# Reading a nanobody interface, change by change

The target is a lumazine-binding protein from Maribacter.

Target sequence: MKYIYVLFTLLACSIVNAQLEEEVKVRVAIEQFFYAFNNRNELAIKKLVSPDVLIQTIGLNVQNKMIVRTENFNDLINFIITTPDSISFKEKILDYNIQIDGGMAHVWAPYEFWYNEEFSHCGVNSFQLFKDDDTWKIIYLVDTRRKEECNQVSDKN

Starting nanobody, numbered sequentially rather than by an antibody scheme: QWQLVESGGGLVQAGGSLRLSCTASGFTFSKKDMGWYRQTAGNEREWVAFILSKGSTDYADSVKGRFTISRDNAKNTVYLQMNSLKPEDTAVYYCAAIVVDSRDVGKPLGHYWGQGTPVTVSS

Modelled complex:
């Protein structure tokens, strides 16, 4: 009886640690993606995404209509690598809300975007990831983009 | 309806000078960072020079000391003064507006290009 309770407690602790370790791996994959983005590292970006990654943005057009736009990944990469280092891009991730189900992960990450050390816009990144062996890769990213109500992005409620 | 129109290209002897102009319309020019790029056949576009909306400039190593970028916000125009030209400077030169700060999600982020102006430097 006594050894059964100890064995059950040790198993429960091991399961919790494995879940926390997996959440850290997902968070690191996203952090590595933004590090590579901020440092214009094409090869590193491509290692962290699937070959057919889908990237979208949701926000207002000039008619104040909410729309969705699909980004061309190769055009985005070419923009990043051809922009000189003297131009500063920085995506500041404010929080990570991670959910994992086996080989699938979702990350809800409020952000601020800073351009040449000035605040540009805010929103939320919604990531979908796939575990390819021991490596989490982004398969889908959609973000919102706005210049208003940015204080609310920092608030968790 | 964003437009960038380059002009001032042509044929010039090595050691000579050219001044390229790029006139912009359809956006608030004074708030946009602007640049010059160039492209030779079979190669990717290469960054040449950049000027921030605040006036700060930067140059590719291959053109430092020979090229000068400037802007005239009253004329919605960015310039590239090219001095001490070399045959290696032969390319199509493109003006670019950099879009990373847009309220209009209908427009993609990245570079907005002109049609280019060819420059040939003969030896």
């Amino acid at each position: 009886m006594k050894y059964i309770y100890v064995l059950f407690t040790l198993l429960a602790c091991s399961i919790v640690n494995a879940q926390l370790e997996e959440e850290v791996k997902v968070r690191v994959a996203i952090e590595q993606f933004f590090y590579a983005f901020n440092n214009r590292n094409e090869l590193a970006i491509k290692k962290l995404v699937s070959p057919d990654v889908l990237i979208q943005t949701i926000g207002l057009n000039v008619q104040n209509k909410m729309i969705v736009r699909t980004e061309n990944f190769n055009d985005l990469i070419n923009f990043i690598i051809t922009t000189p280092d003297s131009i500063s891009f920085k995506e500041k991730i404010l929080d990570y809300n991670i959910q994992i189900d086996g080989g699938m992960a979702h990350v809800w990450a409020p952000y601020e975007f800073w351009y040449n050390e000035e605040f540009s816009h805010c929103g939320v990144n919604s990531f979908q990831l796939f575990k390819d062996d021991d490596t989490w890769k982004i398969i889908y990213l959609v973000d919102t983009r706005r210049k208003e109500e940015c204080n609310q992005v920092s608030d968790k409620n | 309806q964003w437009q960038l129109v380059e002009s001032g290209g042509g044929l010039v002897q090595a050691g000579g000078s050219l001044r390229l102009s790029c006139t912009a319309s359809g956006f608030t020019f004074s708030k946009k960072d602007m640049g010059w790029y160039r492209q030779t056949a079979g190669n990717e576009r290469e960054w040449v020079a950049f000027i921030l909306s605040k006036g700060s400039t930067d140059y590719a190593d291959s053109v430092k000391g020979r090229f000068t970028i400037s802007r005239d916000n009253a004329k919605n125009t960015v310039y590239l003064q090219m001095n001490s030209l070399k045959p290696e400077d032969t390319a199509v030169y493109y003006c670019a507006a950099i879009v990373v700060d847009s309220r209009d999600v209908g427009k993609p982020l990245g570079h907005y290009w002109g049609q280019g102006t060819p420059v040939t430097v003969s030896s």

All structures and binding outcomes here are computer predictions, not measurements.

## CDR3 along the target's strand

The binder's Val105 rests against target Thr57, Ile58, Gly59 and Ile67, and pairs backbones with Leu60. What does V105T do?

It gives a predicted loss against the starting design, which remains the reference, the best design so far. The variant cannot be placed reliably. Threonine matches valine in size, so its hydroxyl probably suits this nonpolar patch poorly.

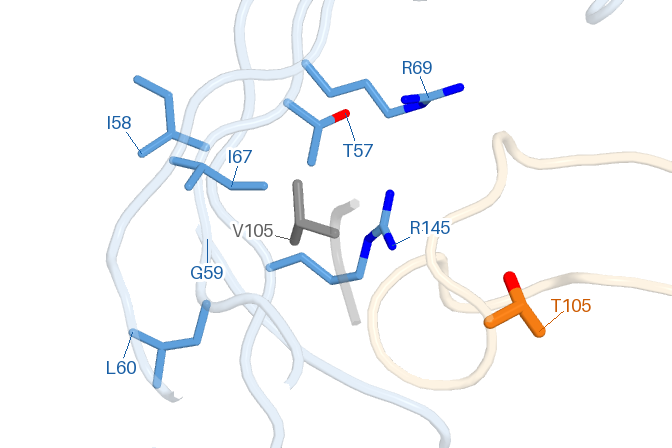
V105T on the earlier pose near target Thr57, Ile58 and Ile67, with the old side chain gray, the new one orange and target residues blue. These views use one predicted model apiece and draw its polar contacts as dashes; some don't hold up in repeat predictions, and the text doesn't count them.

The binder's Asp104 touches target Asn61 and Val62, hydrogen-bonding to the latter's backbone. How does D104E fare?

A predicted gain makes it the reference. Glu104 retains only the packing on Val62, but the pose shifts: binder Asp33 and Leu52 reach target Ile87, and binder Ile98 reaches target Tyr115. This reseating may matter more than the longer side chain's own contact.

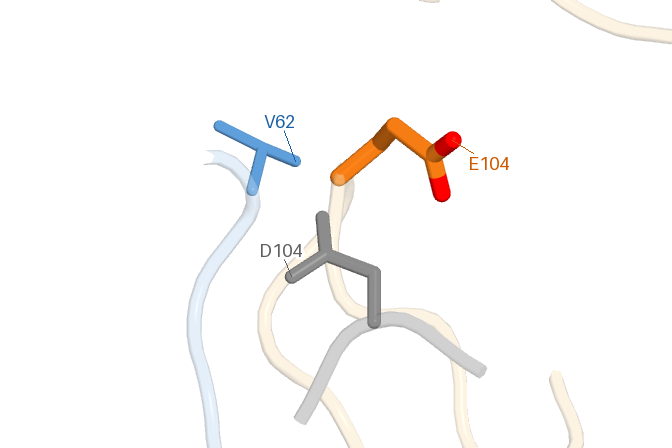
D104E beside target Val62, with the old binder laid onto the new pose.

## CDR1 and CDR2

The binder's Asp33 lies against target Ile87 and Tyr115, with hydrogen bonds to Tyr115 and Asn116. What follows from D33F?

The predicted loss is large, and no dependable pose emerges. A phenyl ring cannot replace those hydrogen bonds and may also crowd the site.

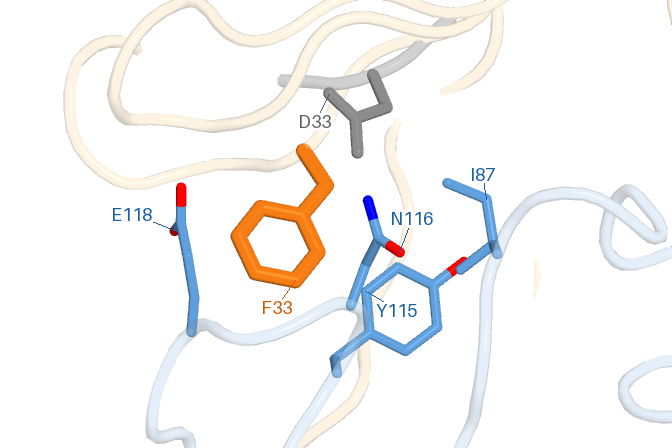
D33F near target Ile87, Tyr115 and Asn116.

The binder's Leu52 leans on target Ile87. What is the effect of L52D?

This trial ends in a large predicted loss and an uncertain pose. A carboxylate beside isoleucine would probably shed water without finding a polar partner in return.

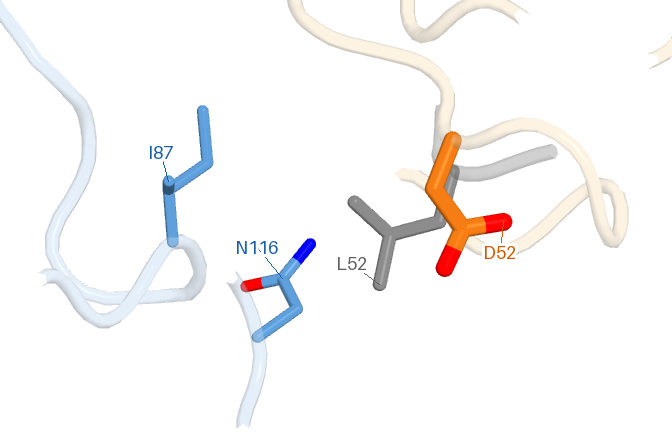
L52D near target Ile87 and Asn116.

## CDR3 at the aromatic and charged patches

The binder's Leu109 sits among target Phe37, Phe79 and Phe113. How does L109Q compare?

It brings a large predicted loss, with no trustworthy placement. The aromatic rings likely offer a polar amide little to bond with.

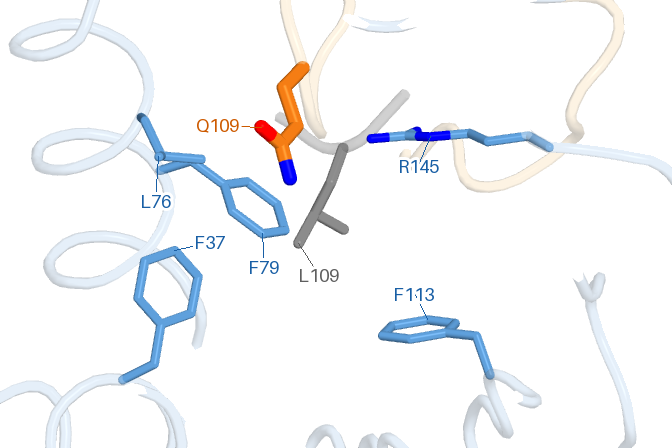
L109Q among target Phe37, Phe79 and Phe113.

With Leu109 against those same target rings, what about L109P?

Again the predicted loss is large and the pose unresolved. Proline is nonpolar, but it reaches less far and constrains the backbone, either of which could spoil the fit.

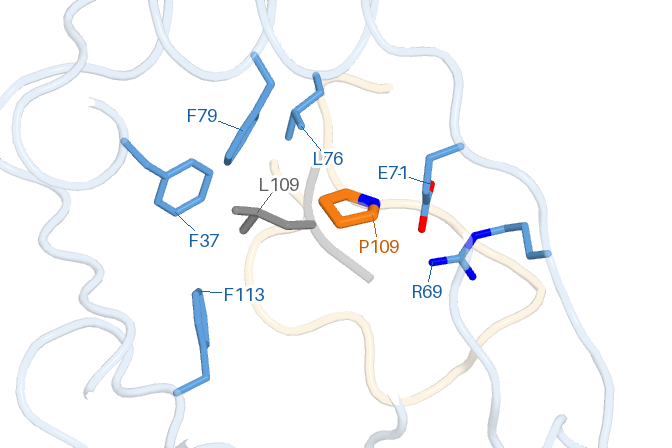
L109P near target Phe37, Leu76, Phe79 and Phe113.

The binder's Pro108 contacts target Glu71 and Arg145. What happens with P108R?

The change earns a predicted gain and joins the reference. Arg108 forms salt bridges with target Glu71 and Asp143 and a hydrogen bond to the Gln56 backbone, while its own backbone bonds to Glu71. Pairing with these acids, which proline cannot do, is the likely benefit.

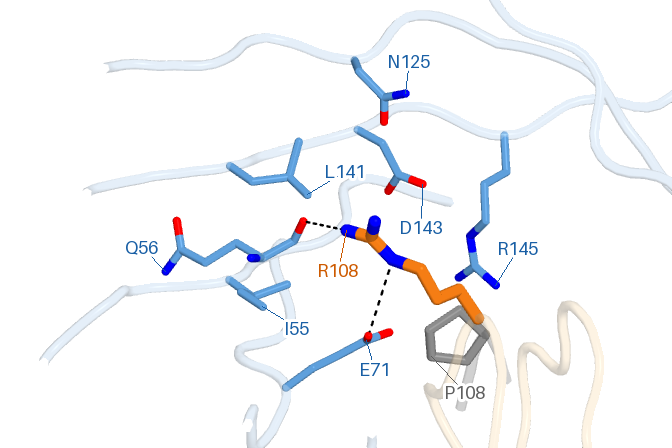
P108R with target Gln56, Glu71 and Asp143.

The binder's Asp101 touches target His121 and forms salt bridges with Arg145 and Lys147. What does reversing its charge with D101R do?

Predicted binding stays about level, so the reference stands. Arg101 bonds through its backbone to target Arg145, and binder Ser102 picks up target His121 and Lys147. Such adjustments may offset the missing salt bridges.

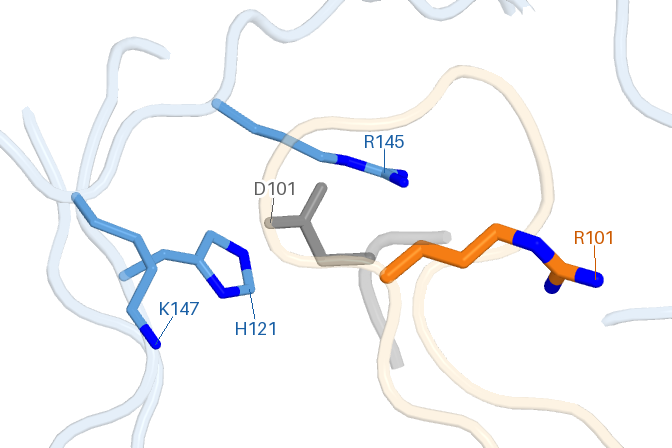
D101R near target His121, Arg145 and Lys147.

The binder's Glu104 contacts target Val62, while binder Gly110 grazes target Phe79 and binder His111 rests on it. How does E104Y+G110F+H111W fare?

Together they produce a large predicted loss. Tyr104 meets target Asn61 and Val62, Trp111 spreads over target Phe79, Thr83 and Ile87, and Phe110 hardly engages. Binder Asp33 and Leu52 lose target Ile87, so the added bulk may disturb the seating, but no single change can be blamed.

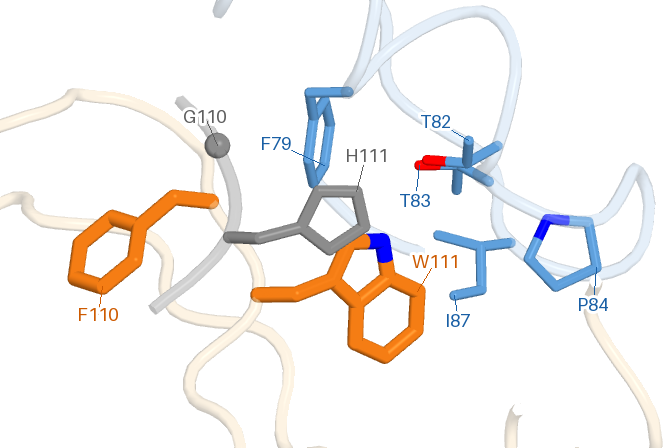
G110F and H111W near target Phe79, Thr83 and Ile87.

The binder's Gly110 only brushes target Phe79. What comes of G110N alone?

A predicted loss follows. Asn110 merely skims target Asp75 and Phe79, so its contacts explain little. The loop may need glycine's flexibility or small size here.

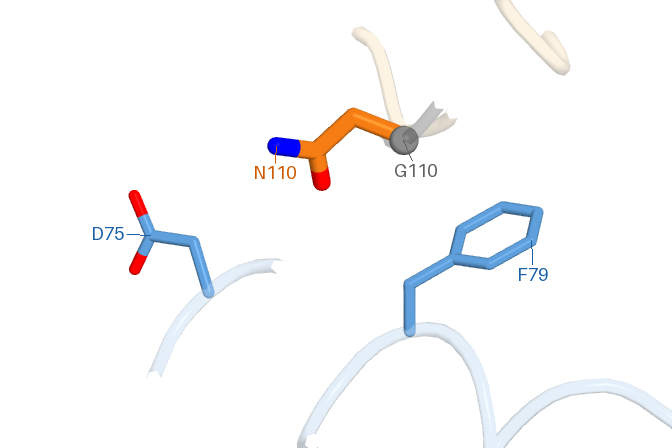
G110N beside target Asp75 and Phe79.

The binder's Arg103 touches target Leu60 and Asn61 and hydrogen-bonds to Asn64 and Arg69. Its Lys107 just reaches target Glu71, and its His111 lies on target Phe79. What does R103P+K107L+H111L give?

The combination is a predicted loss. Pro103 keeps Asn61 and the backbone bond to Arg69 but gives up Leu60 and Asn64. Leu107 bonds through its backbone to target Arg145, and Leu111 stays on Phe79. The contacts lost at 103 could contribute, though this trial cannot separate the changes.

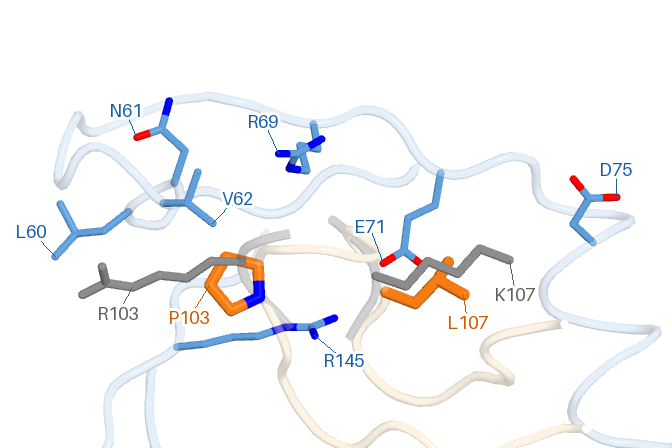
R103P and K107L near target Leu60, Asn61, Arg69, Glu71 and Arg145.

## Polar contacts across the loops

The binder's Asp33 still touches target Ile87 and hydrogen-bonds to Tyr115 and Asn116. What is the result of D33N?

It causes a large predicted loss and leaves no reliable pose. Since both phenylalanine and the similarly shaped asparagine fall short, the site probably depends on the carboxylate, with its charge and two acceptor oxygens.

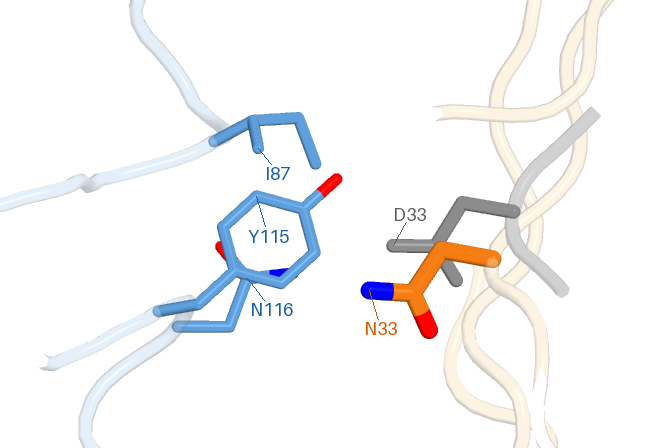
D33N with target Ile87, Tyr115 and Asn116.

The binder's Lys54 forms a salt bridge with target Glu118. How does K54N compare?

The prediction is essentially unchanged, and the reference keeps lysine. Asn54 makes no lasting contact, suggesting that the bridge contributes little.

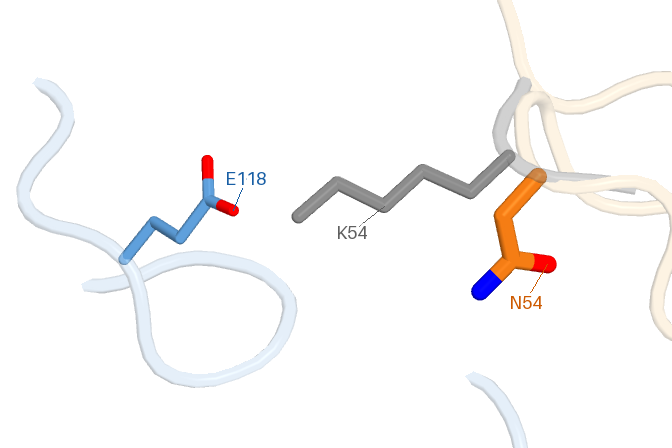
K54N beside target Glu118.

The binder's Asp58 hydrogen-bonds to target Ser86, its Arg103 contacts target Leu60, Asn61, Asn64 and Arg69, and its Arg108 pairs with target Glu71 and Asp143. What follows from D58V+R103L+R108L?

This trial shows a predicted loss. Val58 moves onto target Pro84, Leu103 lies against target Thr57, Gly59, Ile67 and Arg145, and Leu108 touches target Glu71 and Arg145. The new packing apparently fails to repay the lost hydrogen bonds and salt bridges, although each change's share is unknown.

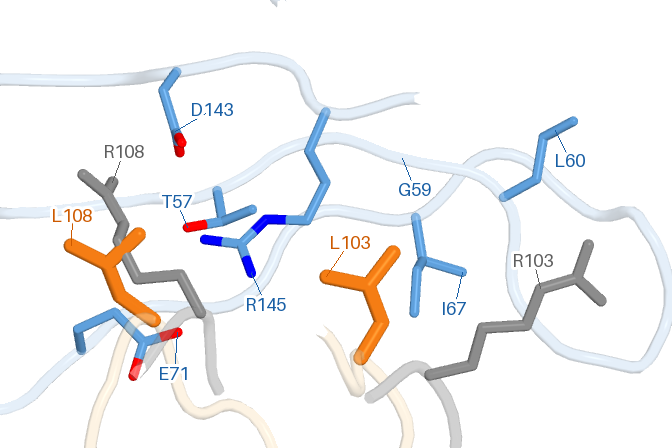
R103L and R108L near target Thr57, Ile67, Glu71, Asp143 and Arg145.

## Nonpolar contacts and the CDR3 backbone

The binder's Ile98 sits against target Phe79 and Tyr115. What does its isomer do in I98L?

The swap leads to a predicted loss. Leu98 holds Phe79 but trades Tyr115 for target Ile87, so isoleucine's branching may fit the two rings better.

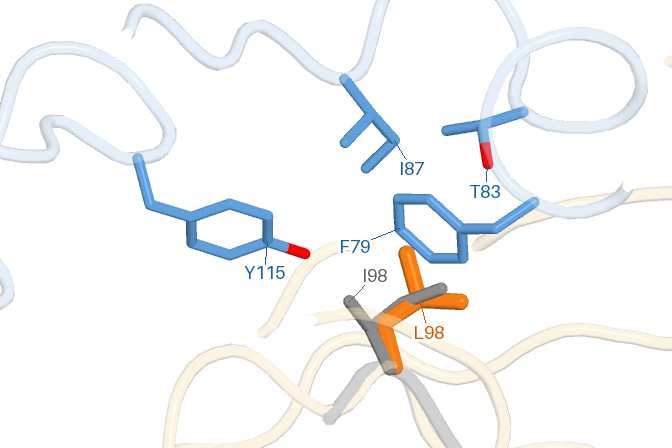
I98L among target Phe79, Ile87 and Tyr115.

The binder's Leu109 now contacts target Phe37, Phe79, Phe89 and Phe113. How does L109V fare?

Predicted binding holds roughly steady, and leucine stays. Val109 still reaches Phe79 and Phe113. Taken with glutamine and proline, this suggests that a nonpolar side chain on an ordinary backbone matters more than exact length.

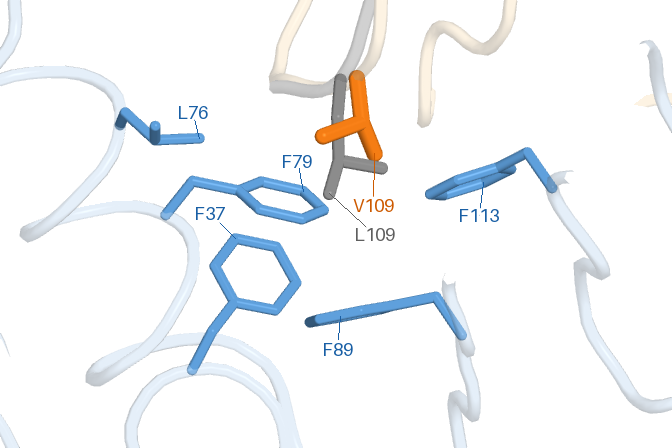
L109V among target Phe37, Phe79, Phe89 and Phe113.

The binder's Phe50 covers target Pro84 and Ile87, its Asp101 touches target His121 and pairs with Arg145 and Lys147, and its Lys107 grazes target Glu71. What happens with F50Y+D101R+K107N?

All three enter the reference with a predicted gain. Tyr50 adds target Thr83, while Asn107 touches target Leu76 and hydrogen-bonds to the Asn72 backbone. Arg101 bonds through its backbone to target Arg145 but approaches the like-charged target Arg69. D101R alone made little difference, so the benefit likely involves one or both of the other changes, perhaps in concert with it.

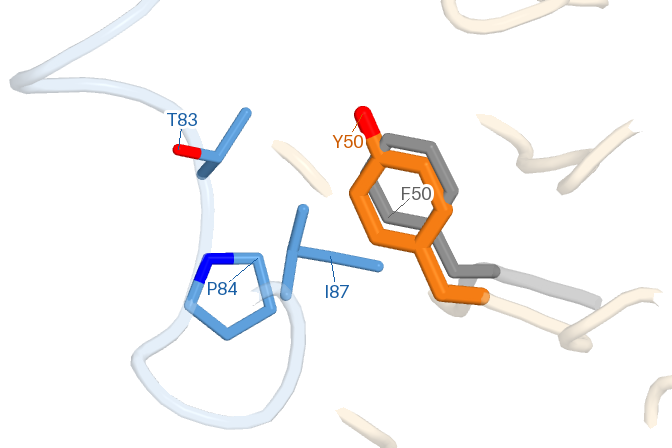
F50Y against target Thr83, Pro84 and Ile87.

The backbone of the binder's Gly106 hydrogen-bonds to target Thr57, Glu71 and Arg145. What is the effect of G106L?

A large predicted loss results. The binder adopts a different pose in which Leu106 has no stable contact. Such a close backbone approach probably leaves no room for leucine.

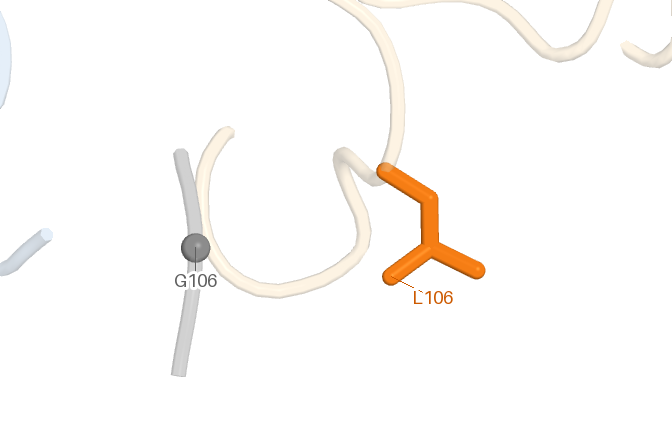
G106L, with the old binder laid onto the new pose and no target residue drawn.

## What this target wants from a binder

The best design carries F50Y+D101R+D104E+K107N+P108R, with a large predicted gain over the start and a confidently modelled interface.

Its sequence: QWQLVESGGGLVQAGGSLRLSCTASGFTFSKKDMGWYRQTAGNEREWVAYILSKGSTDYADSVKGRFTISRDNAKNTVYLQMNSLKPEDTAVYYCAAIVVRSREVGNRLGHYWGQGTPVTVSS

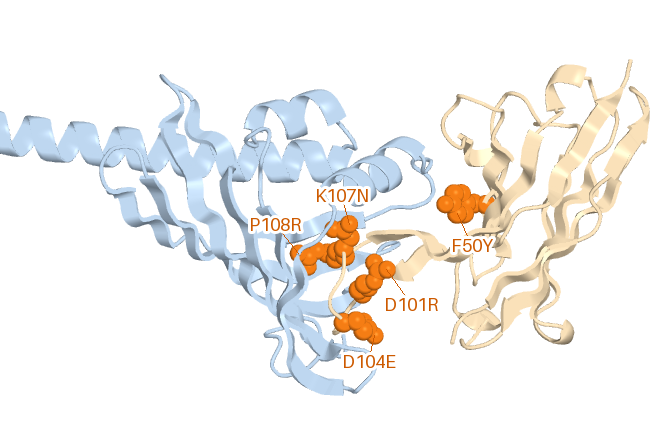
The whole final complex, with the target pale blue, the binder pale orange and side chains that differ from the start as orange spheres.

The predictions favor nonpolar CDR3 side chains against target Phe79, Phe113 and Tyr115: isoleucine at binder position 98, and leucine or valine at 109. Beside target Thr57 to Leu60, they favor binder Val105 and Gly106, which bring the backbone within hydrogen-bonding reach. Glycine is also preferred at binder position 110.

Among the binder's charges, the predictions favor Asp33, bonded to target Tyr115 and Asn116, and Arg108, which in the final model pairs with target Glu91 and Asp143. The starting salt bridges at binder positions 54 and 101 appear dispensable. Glutamate is preferred to aspartate at 104, while Tyr50, Arg101 and Asn107 are supported only as a set.

On the binder, the predictions argue against polar side chains at 105 and 109, proline at 109, aspartate at 52, bulk at 106 and even a conservative replacement of Asp33.